Designing a nanobody against a bacterial Sel1 repeat protein

The chemical problem at this site is that greasy and charged groups sit side by side. The target, a bacterial Sel1 repeat family protein, offers a mostly helical surface where methionines, valines and tyrosines mingle with glutamates and lysines. A binder has to cover nonpolar surface without stranding charges away from water.

Target sequence: MNLGQMYEYGKGTDENYTQAVYWYKKAAEQGDTEAQLNLAVMYKYGTGINEDSSQAVFWYKKAAEQGNTKAQLNLAVMYASGEGILESFVLAYKWANLAAARGNENAREMKNEVKKRMTRTQIAEAQQLSLEWQQNQSGAEN

Starting nanobody: DVQLQESGGGLVQAGGSLRLSCAASGSSLIFFSSGWWRQAPGKEREFVARIFFGGDTDLADSVKGRFTISIDSAENTLALQMNRLKPEDTAVYYCFAKGRGEYWGQGTQVTVSS

Predicted structure:
């Protein structure tokens, strides 16, 4: 079956996205990190659901707190742009820094660009927030 | 906020290629979700492509496999590479960026002749 046949047969391409949102919501509510990221992306772009940047931020936060580096980068972009959340370069740097530490090159670029808009005190604050997050993840149970 | 200026439109034969560019000023594009919309005569403006810095791209089904969107953060430009153009791609193409608000360019005409 070629792609053109799938589109003709699948007149419910929008219906397929709506069903995907339904399943992602169920999994995301149960803590599935990849589902949380995917749901955030669907809210961000309005795919299968009305665009809602605040909901996108909510689900990016959930996935980012669970260590998903792509979600951490996307959350940093939302903070830097002020889309769906009050603009904060400190929080944008925090999350970009965490994702960059895991080898995400786009997060490294975001961190460097956000840094240009920050005071020395703000950079230190953001670095401390990143450190506190990492300590909570690696050593909290001990 | 951000100001956007499109370029690269023009007349091309079916099967040909064009590269649209959108120059941004006032803010860095990497802080925005940005992309392209188009409007054919007598039709409503429709989504073409968008890119979130560091994220996946999102393209309309009608252009997947033919169009590519990219950001050049050093030049602060958004590009749309349009290959295998069809007469139905004829439209005014608008650059947009989204952050706290939505920002639009003035548009560039693309005409694809049979």
């Amino acid at each position: 079956m070629n792609l053109g046949q799938m589109y003709e047969y699948g007149k419910g391409t929008d219906e397929n996205y709506t069903q995907a949102v339904y399943w992602y919501k169920k999994a995301a509510e149960q803590g599935d990190t990849e589902a949380q990221l995917n749901l955030a992306v669907m809210y961000k772009y309005g795919t299968g659901i009305n665009e809602d940047s605040s909901q996108a931020v909510f689900w990016y936060k959930k996935a980012a707190e669970q260590g998903n580096t792509k979600a951490q980068l996307n959350l940093a972009v939302m903070y830097a742009s002020g889309e769906g959340i009050l603009e904060s370069f400190v929080l944008a740097y925090k999350w970009a820094n965490l994702a960059a530490a895991r080898g995400n090159e786009n997060a490294r670029e975001m961190k460097n660009e956000v840094k240009k808009r920050m005071t020395r005190t703000q950079i230190a604050e953001a670095q401390q927030l990143s450190l506190e997050w990492q300590q909570n993840q690696s050593g909290a149970e001990n | 906020d951000v100001q956007l200026q499109e370029s690269g439109g023009g007349l091309v034969q079916a099967g040909g290629s064009l590269r649209l560019s959108c120059a941004a000023s006032g803010s860095s594009l990497i802080f925005f979700s940005s992309g392209w919309w188009r409007q054919a005569p007598g039709k409503e403006r429709e989504f073409v492509a968008r890119i979130f810095f560091g994220g996946d791209t999102d393209l309309a089904d009608s252009v997947k496999g033919r169009f590519t969107i990219s950001i050049d953060s050093a030049e602060n430009t958004l590009a749309l590479q349009m290959n295998r153009l069809k007469p139905e791609d004829t439209a005014v193409y608008y650059c947009f960026a989204k952050g706290r608000g939505e920002y639009w360019g003035q548009g560039t005409q693309v005409t694809v002749s049979s």

All structures and outcomes here are computational predictions, not measurements. Numbering runs sequentially along each chain, not by an antibody scheme, and every swap is in the binder.

1. The first design swaps Ser27 to Lys in CDR1 and Asp58 to Glu in CDR2. Ser27 grazes target Arg117, and Asp58 rests against target Tyr45. The modelled interface deteriorates sharply, so the start remains the current lead. The binder shifts, Glu58 meets target Tyr9, and binder Asp56 loses its backbone hydrogen bond to Tyr45. Neither swap can be blamed alone.

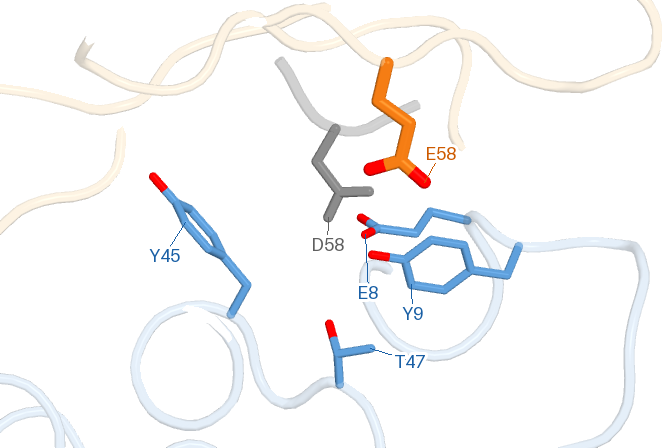
Asp58 to Glu near target Tyr9 and Tyr45, with the old side chain gray, the new one orange and target residues blue. Here and below, any dashes link polar atoms that lie close in one sampled model; the description keeps to bonds found in a majority of the models.

2. Phe53 to Ser removes a CDR2 ring lying against target Asn106, Glu109 and Met110. The predicted effect is positive, and this becomes the current lead. In a shifted pose, Ser53 hydrogen-bonds to target Asn74 and touches Val77, while binder Ser28 and Arg50 gain hydrogen bonds to target Glu113 and Tyr7, respectively. The benefit may come from this overall reseating.

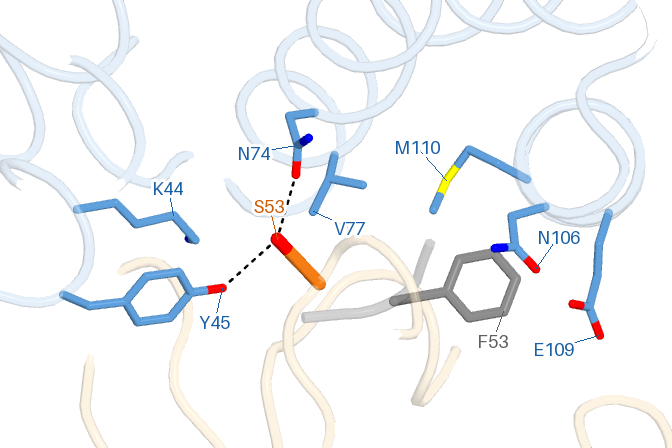
Phe53 to Ser, with target Asn74, Val77, Asn106, Glu109 and Met110.

3. This design pairs Phe52 to Gly in CDR2 with Gly99 to Arg in CDR3. Phe52 contacts target Leu3, Tyr7 and Tyr45, while Gly99 skims target Ser81 and Glu83. The predicted effect is strongly negative. Arg99 forms a salt bridge with target Glu87 but approaches the like-charged Arg117, and Gly52 hardly reaches Tyr45. Lost aromatic packing and repulsion could both contribute.

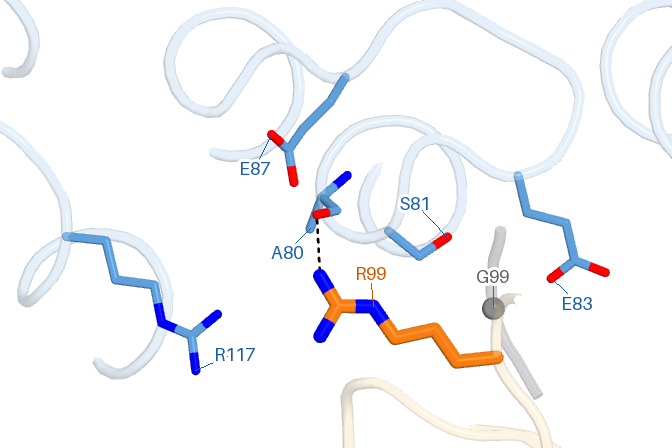
Gly99 to Arg among target Ala80, Ser81, Glu87 and Arg117.

4. Ser53 to Met replaces the hydroxyl bonded to target Asn74, beside Val77. The modelled interface deteriorates badly. No reliable pose emerges, so it is only a guess that a long, flexible side chain gives up the hydrogen bond without finding compensating packing.

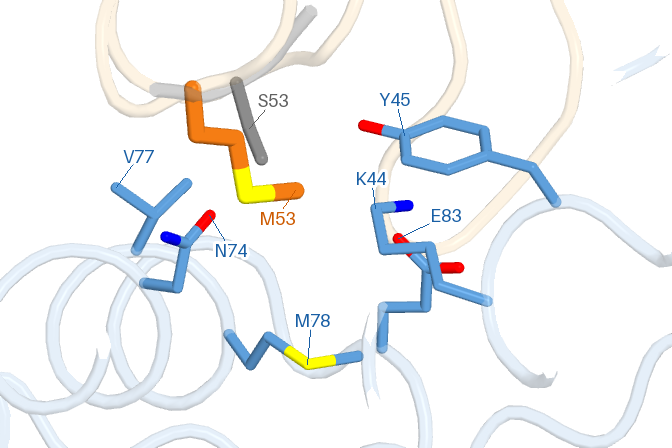
Ser53 to Met near target Asn74, Val77 and Met78.

5. Arg100 to Ile changes a CDR3 residue in light contact with the target loop of Ser81, Gly82 and Glu83. A large negative effect is predicted, and the binder cannot be placed confidently. Such faint contacts don't explain the loss, though a positive charge may suit this acidic neighbourhood.

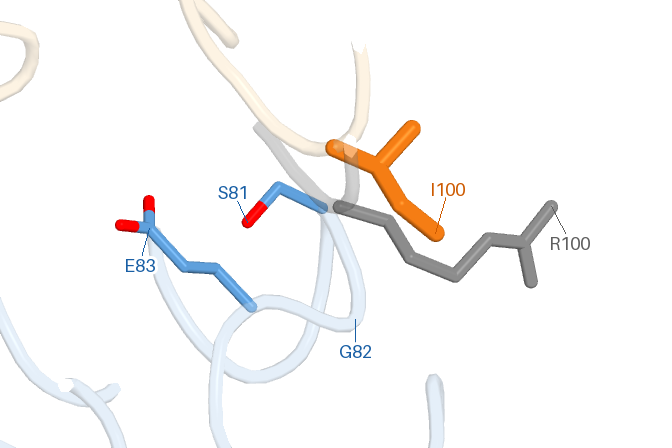
Arg100 to Ile beside target Ser81, Gly82 and Glu83.

6. Gly99 to Lys adds a long, charged side chain where CDR3 brushes target Ser81 and Glu83. The modelled interface deteriorates severely, leaving no dependable pose. Despite the nearby acid, the loop may need glycine's small size or backbone freedom.

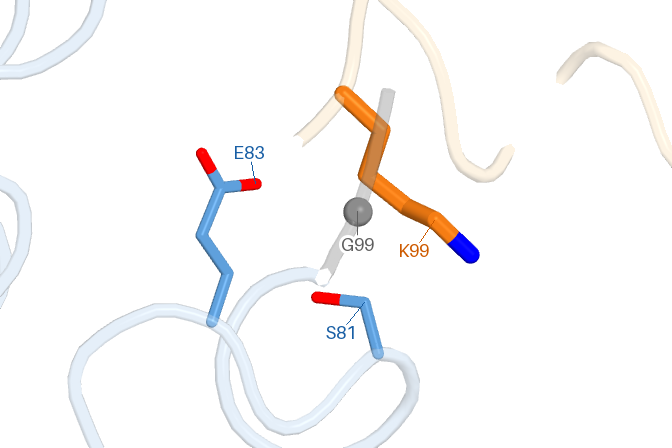
Gly99 to Lys beside target Ser81 and Glu83.

7. Two CDR2 swaps come together, Gly54 to Ser and Asp58 to Ser. The Gly54 backbone hydrogen-bonds to target Asn106, and Asp58 now leans on target Tyr7. The predicted effect is negative. Ser54 keeps the backbone bond, but Ser58 has no lasting contact, and binder Ser28 and Arg50 lose their hydrogen bonds. A looser hold around Tyr7 may contribute.

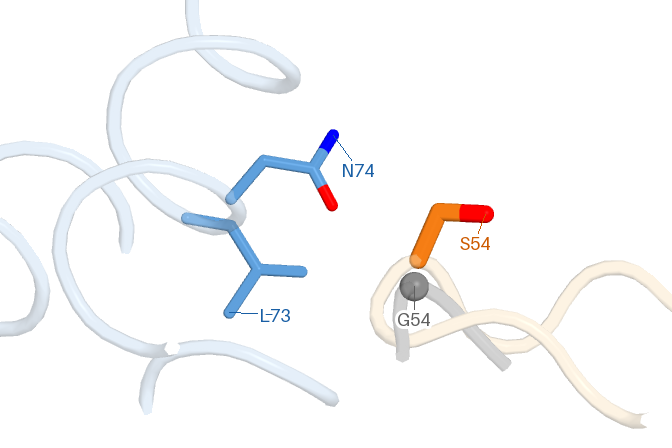
Gly54 to Ser, with target Leu73 and Asn74.

8. Arg50 to Leu replaces a CDR2 side chain that both touches and hydrogen-bonds to target Tyr7. The modelled interface deteriorates greatly, with no convincing placement. Leucine probably lacks the reach or polar tip this position needs.

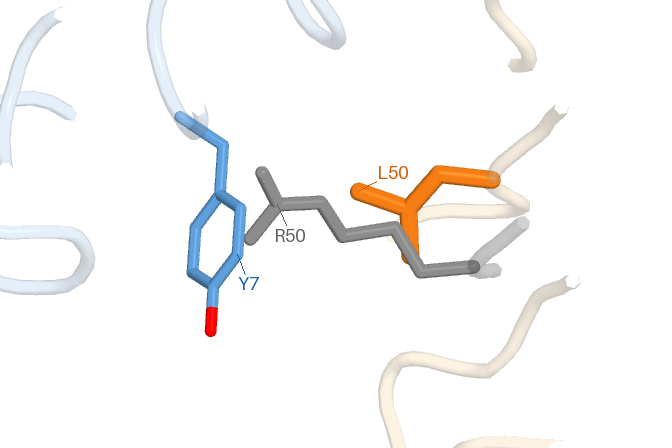
Arg50 to Leu near target Tyr7.

9. In CDR1, Ile30 to Leu accompanies Phe32 to Leu. Ile30 lies against target Glu109, Met110 and Glu113, whereas Phe32 has no consistent partner. The modelled interface improves, and both swaps join the current lead. Leu30 keeps the two glutamate contacts, binder Phe31 adds target Ser81, and binder Ser28 trades its hydrogen bond with Glu113 for packing. The loop may settle more comfortably, but the credit cannot be divided.

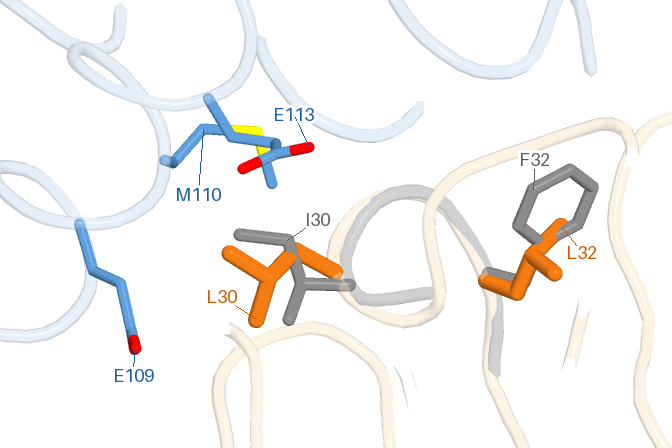
Ile30 to Leu and Phe32 to Leu, with target Glu109, Met110 and Glu113.

10. Leu30 to Asn puts a similarly sized polar group against target Glu109 and Glu113. The predicted effect is heavily negative, and no trustworthy pose results. Since isoleucine and leucine both work, the position probably needs nonpolar contact with the glutamates' carbon stems.

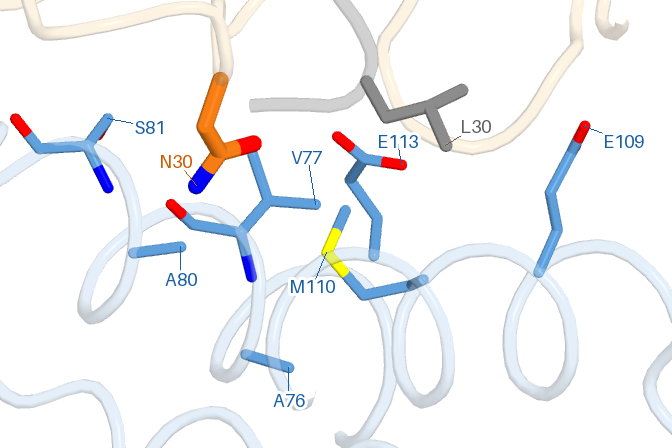
Leu30 to Asn, laid onto the earlier design's pose, near target Glu109, Met110 and Glu113.

11. Phe31 to Ser removes a CDR1 ring nestled among target Ala80, Ser81, Phe89, Met110, Glu113, Val114 and Arg117. The modelled interface deteriorates drastically, and the binder's position becomes uncertain. Serine presumably cannot fill this largely hydrophobic pocket.

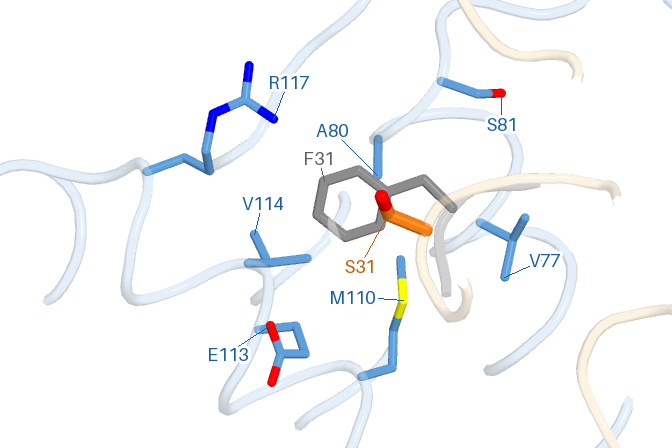
Phe31 to Ser among target Ala80, Met110, Val114 and Arg117.

12. Gly55 to Arg extends a CDR2 residue that only just reaches target Asn106. The predicted effect is neutral, so the swap is not kept. Arg55 lies against Asn106 and forms a salt bridge with target Glu109, but the cost of desolvating and ordering arginine may cancel the gain.

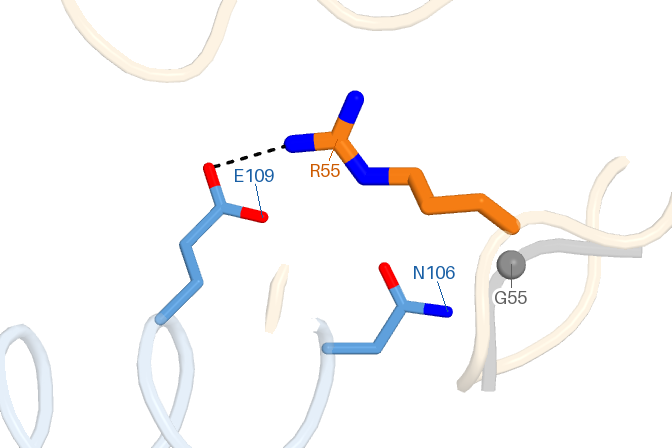
Gly55 to Arg beside target Asn106 and Glu109.

13. Ser53 to Phe restores the original ring where serine now hydrogen-bonds to target Asn74, makes a backbone bond to Tyr45 and touches Val77. The modelled interface is essentially unchanged, and serine stays. Phe53 contacts target Lys44, Asn74 and Val77, not its original partners, suggesting that serine's earlier advantage depends on the pose and surrounding sequence.

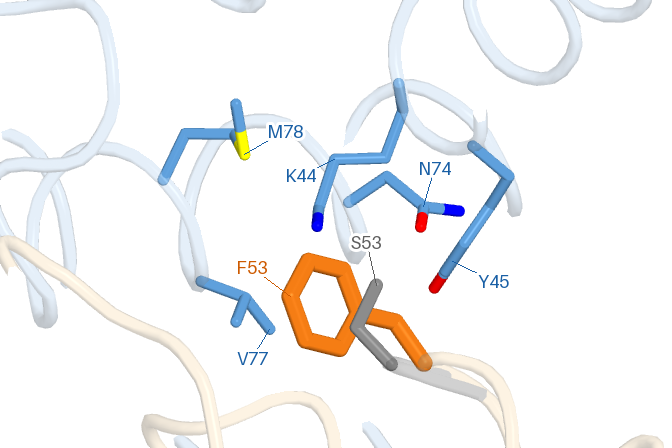
Ser53 to Phe near target Lys44, Asn74 and Val77.

14. Gly99 to Asn tries a neutral amide at the glancing contact with target Ser81 and Glu83. Here the predicted effect is negative. Asn99 adds no firmer contact, while binder Phe31 loses target Ser81 and binder Phe52 loses target Leu3. Loop geometry that favors glycine would fit every swap tried here.

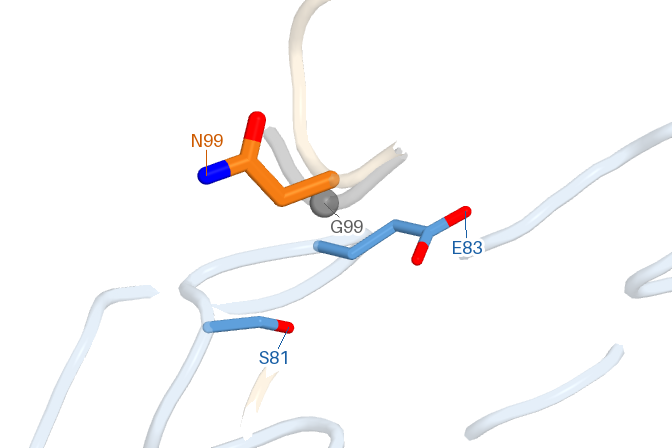
Gly99 to Asn beside target Ser81 and Glu83.

15. Gly54 to Lys adds a charge where the CDR2 backbone bonds to target Asn106. The modelled interface improves, making this the current lead. Lys54 keeps that bond and forms a salt bridge with target Glu109, while binder Ser33 and Phe52 gain contacts with target Lys44. Because Arg55 reaches Glu109 without benefit, the bridge's geometry or these accompanying adjustments probably matter.

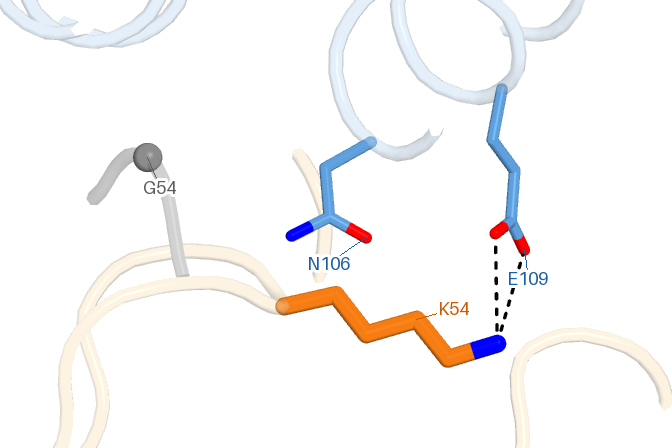
Gly54 to Lys near target Asn106 and Glu109, with the old binder laid onto the new pose.

16. This design combines Ser33 to Pro in CDR1 with Phe52 to Tyr. Ser33 hydrogen-bonds to target Lys44, and Phe52 sits among target Lys44, Tyr60, Asn74, Val77 and Met78. The predicted effect is strongly negative. Pro33 touches Lys44 and Val77, and Tyr52 bonds to the Asn74 backbone, but binder Asp56 loses its salt bridge with target Lys70. Either proline's rigidity and missing hydroxyl or tyrosine's added one could disturb the fit.

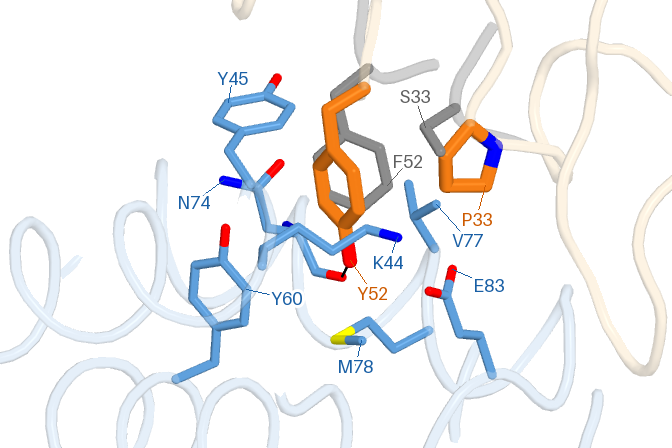
Ser33 to Pro and Phe52 to Tyr, with target Lys44, Tyr60, Asn74, Val77 and Met78.

The best overall is design 15, carrying Ile30 to Leu, Phe32 to Leu, Phe53 to Ser and Gly54 to Lys. Its interface is confidently modelled and predicted to be far better than the starting one.

Final sequence: DVQLQESGGGLVQAGGSLRLSCAASGSSLLFLSSGWWRQAPGKEREFVARIFSKGDTDLADSVKGRFTISIDSAENTLALQMNRLKPEDTAVYYCFAKGRGEYWGQGTQVTVSS

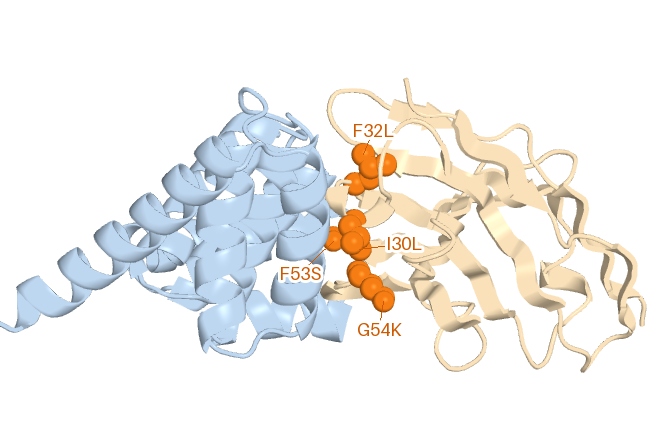
The final complex, with the target pale blue, the binder pale orange and side chains that differ from the start as orange spheres.

For this target, the predictions favor a hydrophobic core with polar contacts around it. Binder Phe31 fills the pocket near target Met110 and Val114, with an aliphatic residue at position 30 alongside. Binder Phe52 covers target Val77 and Met78, although no swap tests it alone. Around them, binder Lys54, Asp56 and Lys98 pair with target Glu109, Lys70 and Glu51/Glu83, respectively, and binder Ser33 hydrogen-bonds to target Lys44.

In the binder, the predictions also favor keeping arginine at 50 and 100, glycine at 99, and serine or phenylalanine at 53. They argue against small polar residues at 30 and 31, methionine at 53, and assuming that an extra salt bridge must help or that a lightly touching residue is free to change.